An antibody Fv against a bacterial phage protein

The starting design was an antibody Fv that sat across a largely helical face of its target, a phage protein from bacteria. All structures and effects on binding described here were computed, not measured, and may be mistaken.

Target sequence: MSVESNTMIEELGDKGHWLRKFRKAKNLNTLQLMVSNAIDKYHKTPAIAAAIYLAECQREREMEQGRYLDR

Starting design: VH: EVQLVQSGAEVKKPGESLKISCKGSGYTFTNIYIGWVRQMPGKGLEWMGDINIGDSDTTYSEKFKVQVTISADKSISTAYLQWSSLKASDTAMYYCARKRYIVIGGIQGPMDYWGQGTLVTVSS VL: DIVMTQTPLSLSVTPGQPASISCRSSQSLQFGGEVNPLHWYLQKPGQSPQLLIYKASIRFSGVPDRFSGSGSGTDFTLKISRVEAEDVGVYYCSQGFTPPITFGQGTKVEIK

Folding the sequences together gives this model.
Amino acid sequence: MSVESNTMIEELGDKGHWLRKFRKAKNLNTLQLMVSNAIDKYHKTPAIAAAIYLAECQREREMEQGRYLDR
Amino acid sequence: EVQLVQSGAEVKKPGESLKISCKGSGYTFTNIYIGWVRQMPGKGLEWMGDINIGDSDTTYSEKFKVQVTISADKSISTAYLQWSSLKASDTAMYYCARKRYIVIGGIQGPMDYWGQGTLVTVSS
Amino acid sequence: DIVMTQTPLSLSVTPGQPASISCRSSQSLQFGGEVNPLHWYLQKPGQSPQLLIYKASIRFSGVPDRFSGSGSGTDFTLKISRVEAEDVGVYYCSQGFTPPITFGQGTKVEIK
Repeated sequence: MSVESNTMIEELGDKGHWLRKFRKAKNLNTLQLMVSNAIDKYHKTPAIAAAIYLAECQREREMEQGRYLDR
Repeated sequence: EVQLVQSGAEVKKPGESLKISCKGSGYTFTNIYIGWVRQMPGKGLEWMGDINIGDSDTTYSEKFKVQVTISADKSISTAYLQWSSLKASDTAMYYCARKRYIVIGGIQGPMDYWGQGTLVTVSS
Repeated sequence: DIVMTQTPLSLSVTPGQPASISCRSSQSLQFGGEVNPLHWYLQKPGQSPQLLIYKASIRFSGVPDRFSGSGSGTDFTLKISRVEAEDVGVYYCSQGFTPPITFGQGTKVEIK
């Protein structure tokens, strides 16, 4: 595993990284497409998959409540 | 736009083999799971197992893992459920359903789209 | 295996009145402090199941806002604020916390 791969895992393993991306989604259908693309690419890397999942869950709650949330 | 289309109803005798299918469309992702769910006449829903269409990674319910085989052909986006020797107790409705992902550790998304069902009747 | 227990198993409702269905898991479904992979499905007569609510409280696309889900840990509730004729069918809860995926017994909702 290269140094670039380890650096990418650190960056992409951050829930905040994905949440910032998912906050660009304007509806659940768009969110689901963005998440499916991300999972399709990173599902074999546990730390990244977990970050994507938690970011999706927070963004879904944000959309339901109509506001950004701290967690 | 997402659709899961299952093969037609089957009438079989005990001891016969059977393979039923579930073809997905309306999405292009390779990491997509198809789950199989049994509903016996007048009964509730039972999960049988899942398959990742892209790499055929398969998880079975312990109840069903020696009774059926789950397989896929990713080139036609199709999952299969298969018996080598049917029993009368296999009479049921069989549904396929899509999950967008399973998080490593077993956490699962919902079954968001379902096929129309395949009725399998096994009688002497 | 996580056992999912629904109550009531049958519910007869006057149109326009609320309905409430309880789902209890044999162990906590809570993940990450906030997420509960608990899902609700409706099977209308003669139809396949359809997703209503996922992760305890999120309405699936196209589901009317009269449907709501709540709860965490082991106790979950599906509410229909004003039951309509099209809401008839069997409601199932399901856990996505760990394999094997398990369903509740179902709650049959009828109009009286």

Residues are numbered sequentially along each chain, not by an antibody scheme. Heavy CDR-H1 lay along the target from Leu33 to His43 and hydrogen-bonded to target Asp40. Heavy CDR-H3 and light CDR-L1 gathered around target Tyr53. Beside them, heavy Arg100, light Lys55 and light Arg59 formed salt bridges with an acidic strip made of target Glu56, Glu60 and Glu64. Each mutant was built on the best design so far, called the parent sequence, and compared with it.

1. Heavy Asp55, a CDR-H2 residue with no lasting target contact, was changed to Gln. According to the model, this likely had no effect on binding, and the parent sequence was kept. Gln55 only grazed target His43 and Lys44, probably too lightly to matter. The salt bridge from light Arg59 to target Glu64 disappeared without evident cost.

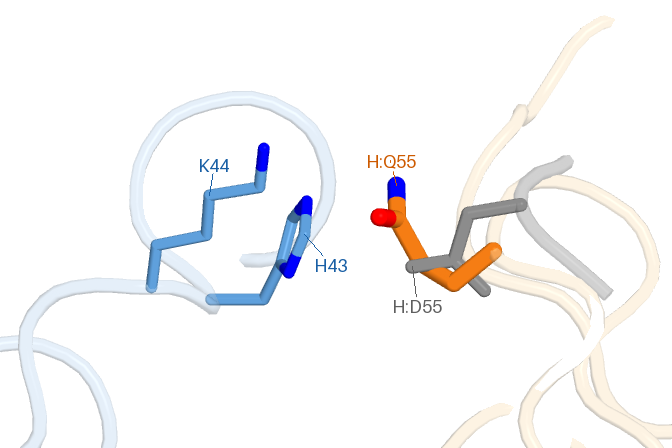
Heavy Asp55 to Gln beside target His43 and Lys44, with the old side chain in gray, the new one in orange and target residues in blue. Here and below, any dashes link polar atoms that lie close in one sampled model; some don't hold up in repeat predictions, and the text doesn't count them.

2. This mutant combined light Phe31 to Tyr and light Ile58 to Leu, where the old residues rested on target Tyr53 and Glu60, respectively. Applied to the parent sequence, the pair favored predicted binding, and both changes were carried forward. Each kept its partner and added another, Tyr31 reaching target Leu54 and Leu58 reaching target Glu64. The broader packing may have outweighed hydrogen bonds lost at heavy Thr30 and light Tyr54, though neither change was tested alone.

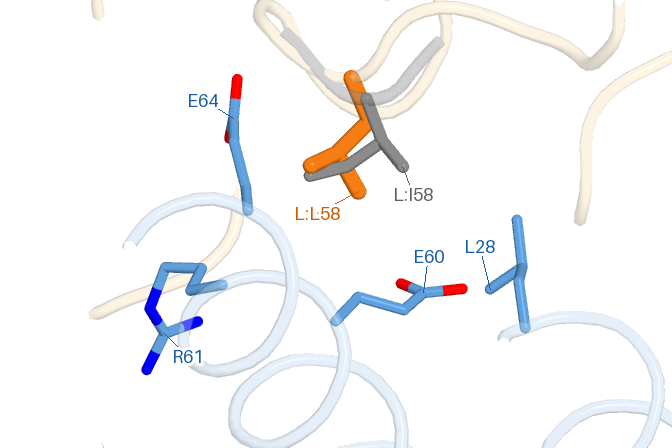
Light Ile58 to Leu, with target Leu28, Glu60, Arg61 and Glu64.

3. Heavy Gly105 in CDR-H3, which had no regular partner on the target, became Leu. The change seemed to leave computed affinity intact and was not adopted. Leu105 found no stable contact either, which suggests that the added hydrocarbon had room but little to do.

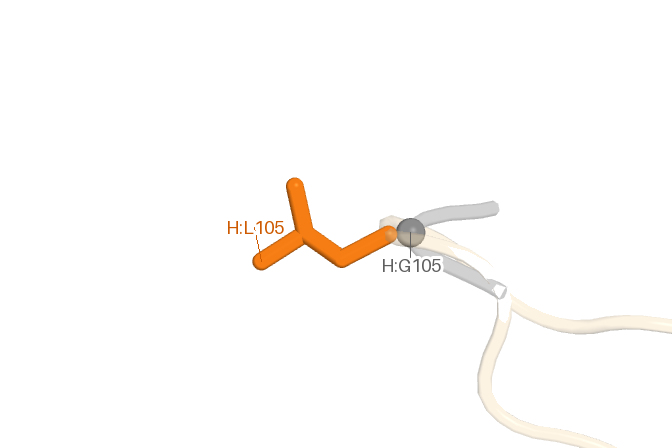
Heavy Gly105 to Leu, with no target residue near enough to draw.

4. Heavy Phe29 to Tyr was paired with light Val35 to Gln. Phe29 had lain against target Leu33 and Ser36, and Val35 against target Tyr53 and Cys57. Modelled target engagement was comparable to that of the parent sequence, which stayed in place. Tyr29 preserved both contacts, as a similar ring might, while Gln35 held Cys57 but let go of Tyr53.

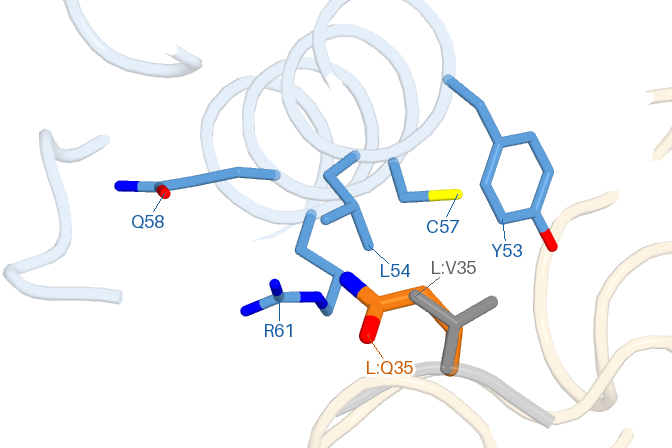
Light Val35 to Gln, with target Tyr53, Leu54, Cys57, Gln58 and Arg61.

5. Four changes came together: heavy Tyr101 to Phe, heavy Ile104 to Val, heavy Ile107 to Tyr and light Glu34 to Lys. Tyr101 had touched target Tyr53 and hydrogen-bonded to target Glu56, while Ile104 met target Pro46 and Ile107 met Tyr53. Glu34 had formed salt bridges with target Lys15 and Arg61. When assessed, the mutant was predicted to underperform the parent sequence by a wide margin, and it was dropped. Both new rings touched Tyr53, but Phe101 lacked the hydroxyl for Glu56, Val104 lost Pro46, and Lys34 merely brushed target Arg71. Placing a positive charge near basic target residues plausibly hurt, but its share could not be separated from the other losses.

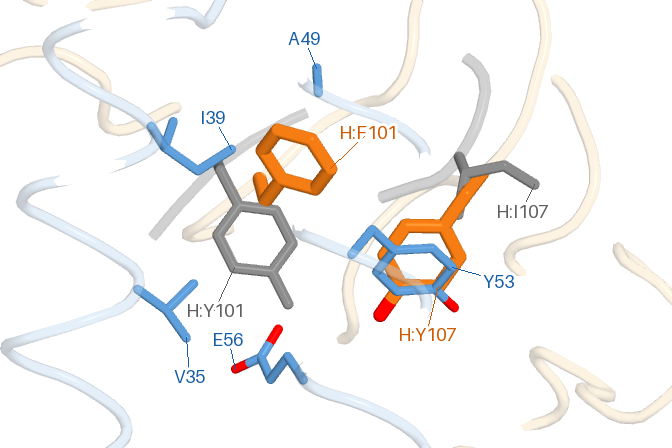
Heavy Tyr101 to Phe and heavy Ile107 to Tyr, with target residues including Ile39, Tyr53 and Glu56.

6. Light Val35, seated against target Tyr53 and Cys57, was changed to Leu. Following this change, the Fv was expected to bind less tightly, so Val stayed. Leu35 kept the same partners, but nearby light Tyr31 came away from target Tyr53 and Leu54. The bulkier branched tip may have displaced that ring in a way that the flexible Gln of mutant 4 did not.

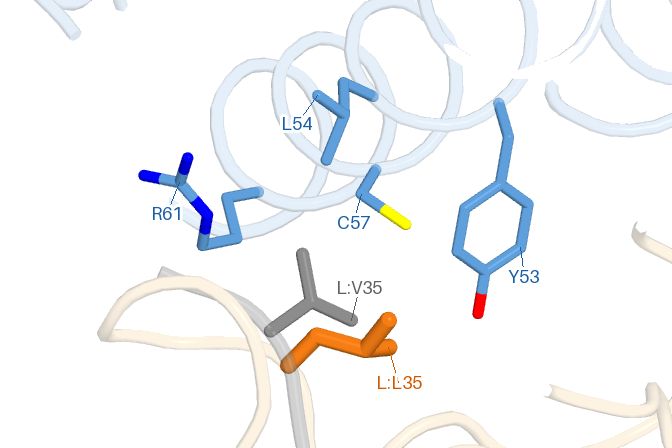
Light Val35 to Leu, with target Tyr53, Leu54, Cys57 and Arg61.

7. Heavy Asn31, which lay against target Asp40 and His43, became His. The model indicated that binding was likely unaffected, and the parent sequence stood. His31 kept both contacts and added hydrogen bonds to His43 and, through the backbone, to Asp40. Such bonds may gain little when they only replace bonds to water.

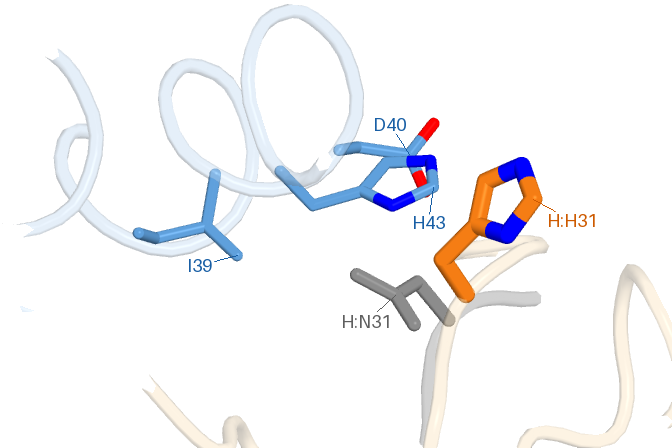
Heavy Asn31 to His, with target Ile39, Asp40 and His43.

8. Heavy Asn31 to His was joined by heavy Arg100 to Lys, light Glu34 to Trp and light Lys55 to Arg. On the target, Asn31 had touched Asp40 and His43, and Arg100 had touched Gln32 and paired with Glu56. Light Glu34 had bridged to target Lys15 and Arg61, and light Lys55 to target Glu56 and Glu60. Introduced into the parent sequence, the set disfavored modelled binding and was discarded. His31 added target Ile39 and Lys100 still paired with Glu56, but Arg55 bridged only to Glu60. Trp34 traded its position's salt bridges for packing against target Cys57, Gln58, Arg61 and Arg71. Poorer charge pairing or the bulk of Trp could have been responsible.

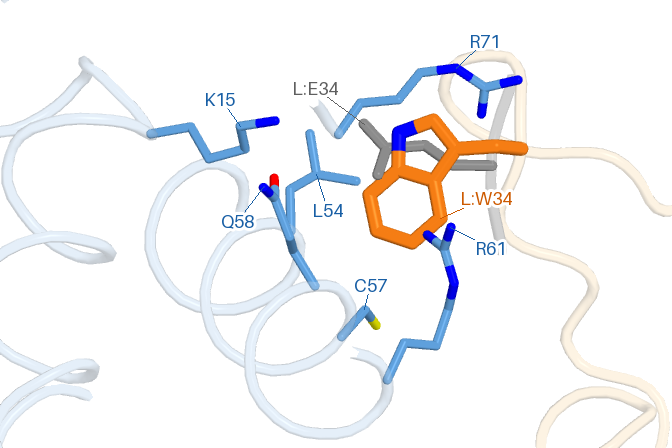
Light Glu34 to Trp, with target residues including Lys15, Cys57, Gln58, Arg61 and Arg71.

9. Heavy Val103, one of the residues around target Tyr53, was shortened to Ala. Predicted affinity appeared unchanged, and Val was retained. Ala103 still reached Tyr53, while heavy Ile104 moved from target Pro46 to Ala49 and heavy Tyr101 left Tyr53. The loop could apparently settle in more than one way.

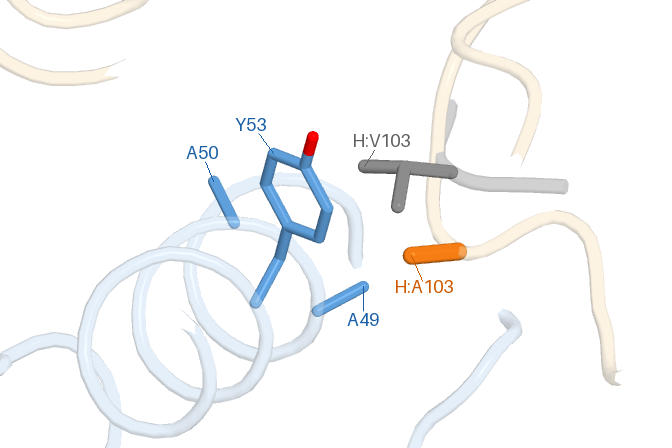
Heavy Val103 to Ala, with target Ala49, Ala50 and Tyr53.

10. Light Glu34, the salt-bridge partner of target Lys15 and Arg61, was changed to Gln. Computed engagement of the target was on a par with the parent sequence, which kept Glu. Gln34 lost both bridges but still leaned on Arg61, and heavy Arg100 gained a hydrogen bond to the backbone of target Gln32. The charge thus seemed dispensable when the side chain kept its length and polarity.

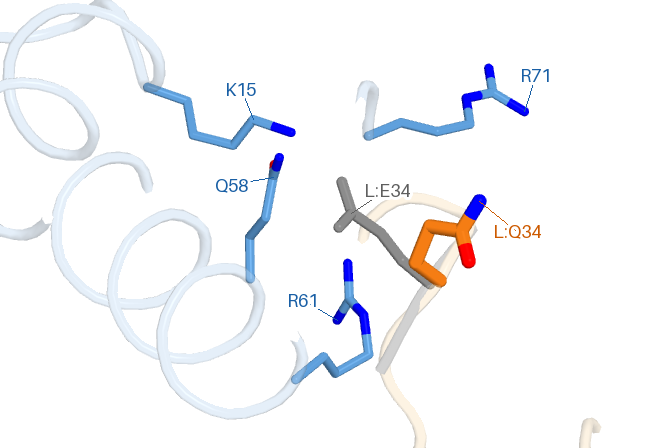
Light Glu34 to Gln, with target Lys15, Gln58, Arg61 and Arg71.

11. This mutant carried heavy Phe29 to Arg, heavy Val103 to Leu, light Tyr31 to Phe and light Lys55 to Gly. The old target partners were Leu33 and Ser36 for Phe29, Tyr53 for Val103, Tyr53 and Leu54 for Tyr31, and Glu56, Cys57 and Glu60 for Lys55. On assessment, its predicted binding fell far short of the parent sequence, and it was set aside. The Fv shifted on the target. Arg29 kept only Ser36, Leu103 and Phe31 moved to the region of target Pro46, and Gly55 held nothing. Removing the lysine's salt bridges may have unmoored the Fv, although any of the four changes could have contributed.

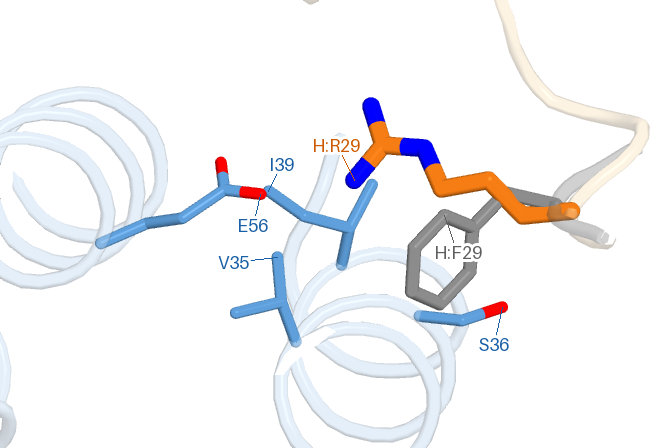
Heavy Phe29 to Arg, with the old binder laid onto the new pose and target Val35, Ser36, Ile39 and Glu56 drawn.

12. Heavy Phe29, whose ring rested on target Leu33 and Ser36, became Val. After this change, the Fv was expected to bind as tightly as the parent sequence, which was left as it was. Val29 made no persistent contact, so the ring had probably contributed little.

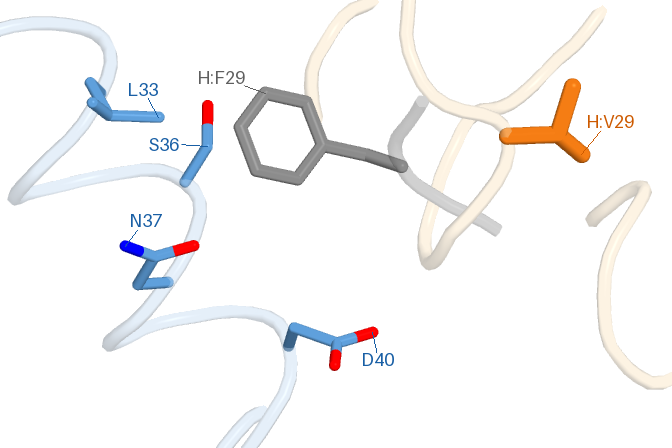
Heavy Phe29 to Val, with target Leu33, Ser36, Asn37 and Asp40.

13. Heavy Asn31 to His, heavy Ile104 to Val and heavy Gly105 to Leu were combined with light Gly32 to Ala. Asn31 had met target Asp40 and His43, Ile104 had met target Pro46, and neither glycine had a steady partner. By the model's account, the combination likely enhanced binding, and all four changes entered the parent sequence. His31 added target Ile39, Val104 kept Pro46, Leu105 remained unengaged, and Ala32 reached target Leu54. His31 and Leu105 had each been neutral alone, so the gain may have come from the new methyl of Ala32, from Val104, or from the changes acting together.

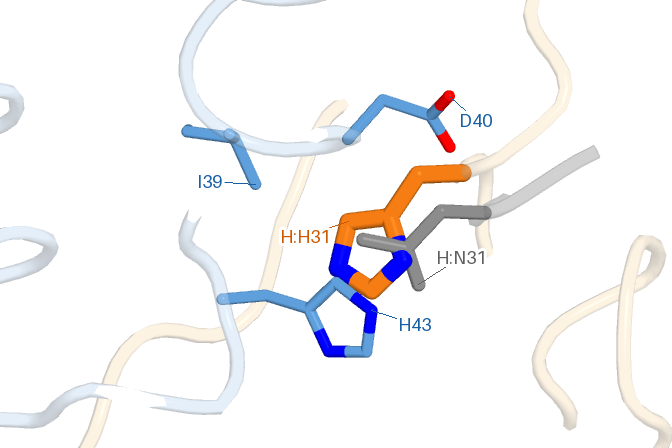
Heavy Asn31 to His, shown against target Ile39, Asp40 and His43.

14. Light Glu34, still paired with target Lys15 and Arg61, was changed to Asp. In the parent sequence, this disfavored predicted binding and was not kept. Asp34 lost both salt bridges and only skimmed target Arg71. Asp has the same charge but is one methylene shorter, so, given the tolerance for Gln, reach probably mattered more than charge.

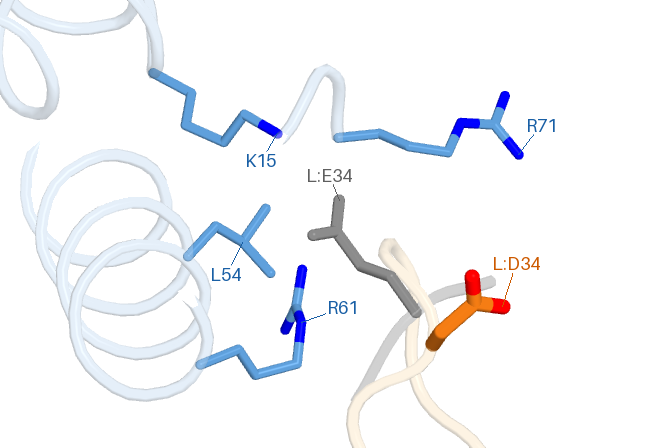
Light Glu34 to Asp, with target Lys15, Leu54, Arg61 and Arg71.

15. Heavy Gly54 in CDR-H2, which made no sustained target contact, became Leu. The change seemed to enhance computed affinity and was carried forward. Leu54 did not engage the target either, but heavy Phe29 and Thr30 gained contacts with target Asp40, and heavy His31 with target Ser36. Meanwhile heavy Arg100 left target Gln32, and heavy Tyr101 lost target Tyr53 and its hydrogen bond to Glu56. An indirect effect on CDR-H1 is possible, but the contacts did not clearly explain the gain.

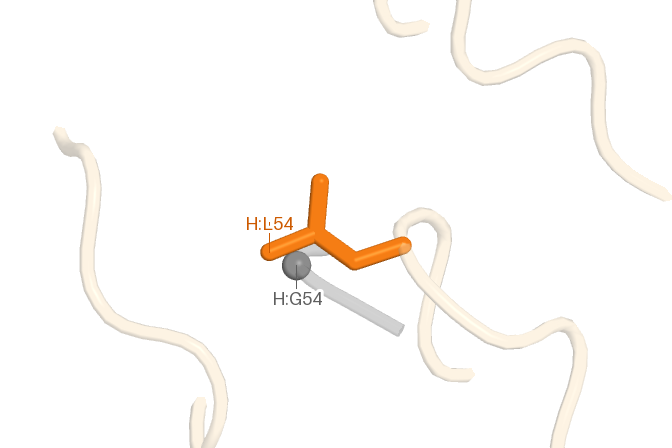
Heavy Gly54 to Leu, with no target residue close enough to show.

16. Heavy Val104 to Ser was paired with light Glu34 to Asp. Val104 had nestled against target His43, Lys44 and Pro46, while Glu34 bridged to target Lys15 and Arg61 and touched target Leu54. Once assessed, the mutant was predicted to bind far more weakly than the parent sequence, and neither change was kept. Ser104 retained only Pro46 and Asp34 only the Arg61 bridge, and heavy CDR-H1 lost contacts with target Ser36 and Asp40. Asp34 had already been unfavorable alone, and the loss of nonpolar packing at heavy 104 may have added to the cost.

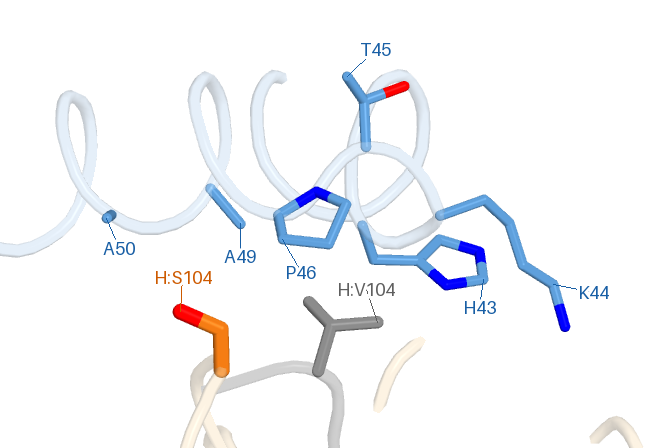
Heavy Val104 to Ser, with target residues including His43, Lys44 and Pro46.

The best design overall was mutant 15, which had a confidently modelled interface and was predicted to bind far better than the start. Its heavy chain carried Asn31 to His, Gly54 to Leu, Ile104 to Val and Gly105 to Leu. Its light chain carried Phe31 to Tyr, Gly32 to Ala and Ile58 to Leu.

Final design: VH: EVQLVQSGAEVKKPGESLKISCKGSGYTFTHIYIGWVRQMPGKGLEWMGDINILDSDTTYSEKFKVQVTISADKSISTAYLQWSSLKASDTAMYYCARKRYIVVLGIQGPMDYWGQGTLVTVSS VL: DIVMTQTPLSLSVTPGQPASISCRSSQSLQYAGEVNPLHWYLQKPGQSPQLLIYKASLRFSGVPDRFSGSGSGTDFTLKISRVEAEDVGVYYCSQGFTPPITFGQGTKVEIK

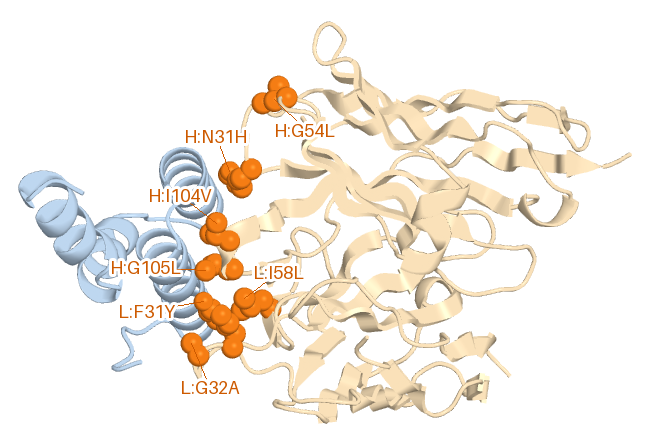
The whole final complex, with the target in pale blue, the binder in pale orange and side chains that differ from the start as orange spheres.

Against this target, the predictions favored a closely fitted nonpolar and aromatic cover over target Tyr53, Leu54 and Cys57, supplied by light Tyr31, Ala32 and Val35 with heavy Ile102 and Ile107. In the final model, nonpolar heavy Val104 and Leu105 extended that cover around target Pro46, and heavy Thr30 and His31 hydrogen-bonded to target Asp40. The acidic strip was met by basic heavy Arg100 and light Lys55, with light Leu58 packed alongside. At light 34, facing target Lys15 and Arg61, the predictions favored a polar side chain as long as Glu or Gln. They also favored Leu over Gly at heavy 54, despite its lack of direct contact, and tolerated smaller residues at heavy 29 and 103.

The clearest things to avoid were Asp at light 34 and Leu at light 35, each of which weakened predicted binding on its own. Lys or Trp at light 34, replacement of light Lys55, and Ser at heavy 104 also looked risky, although they were seen only alongside other changes.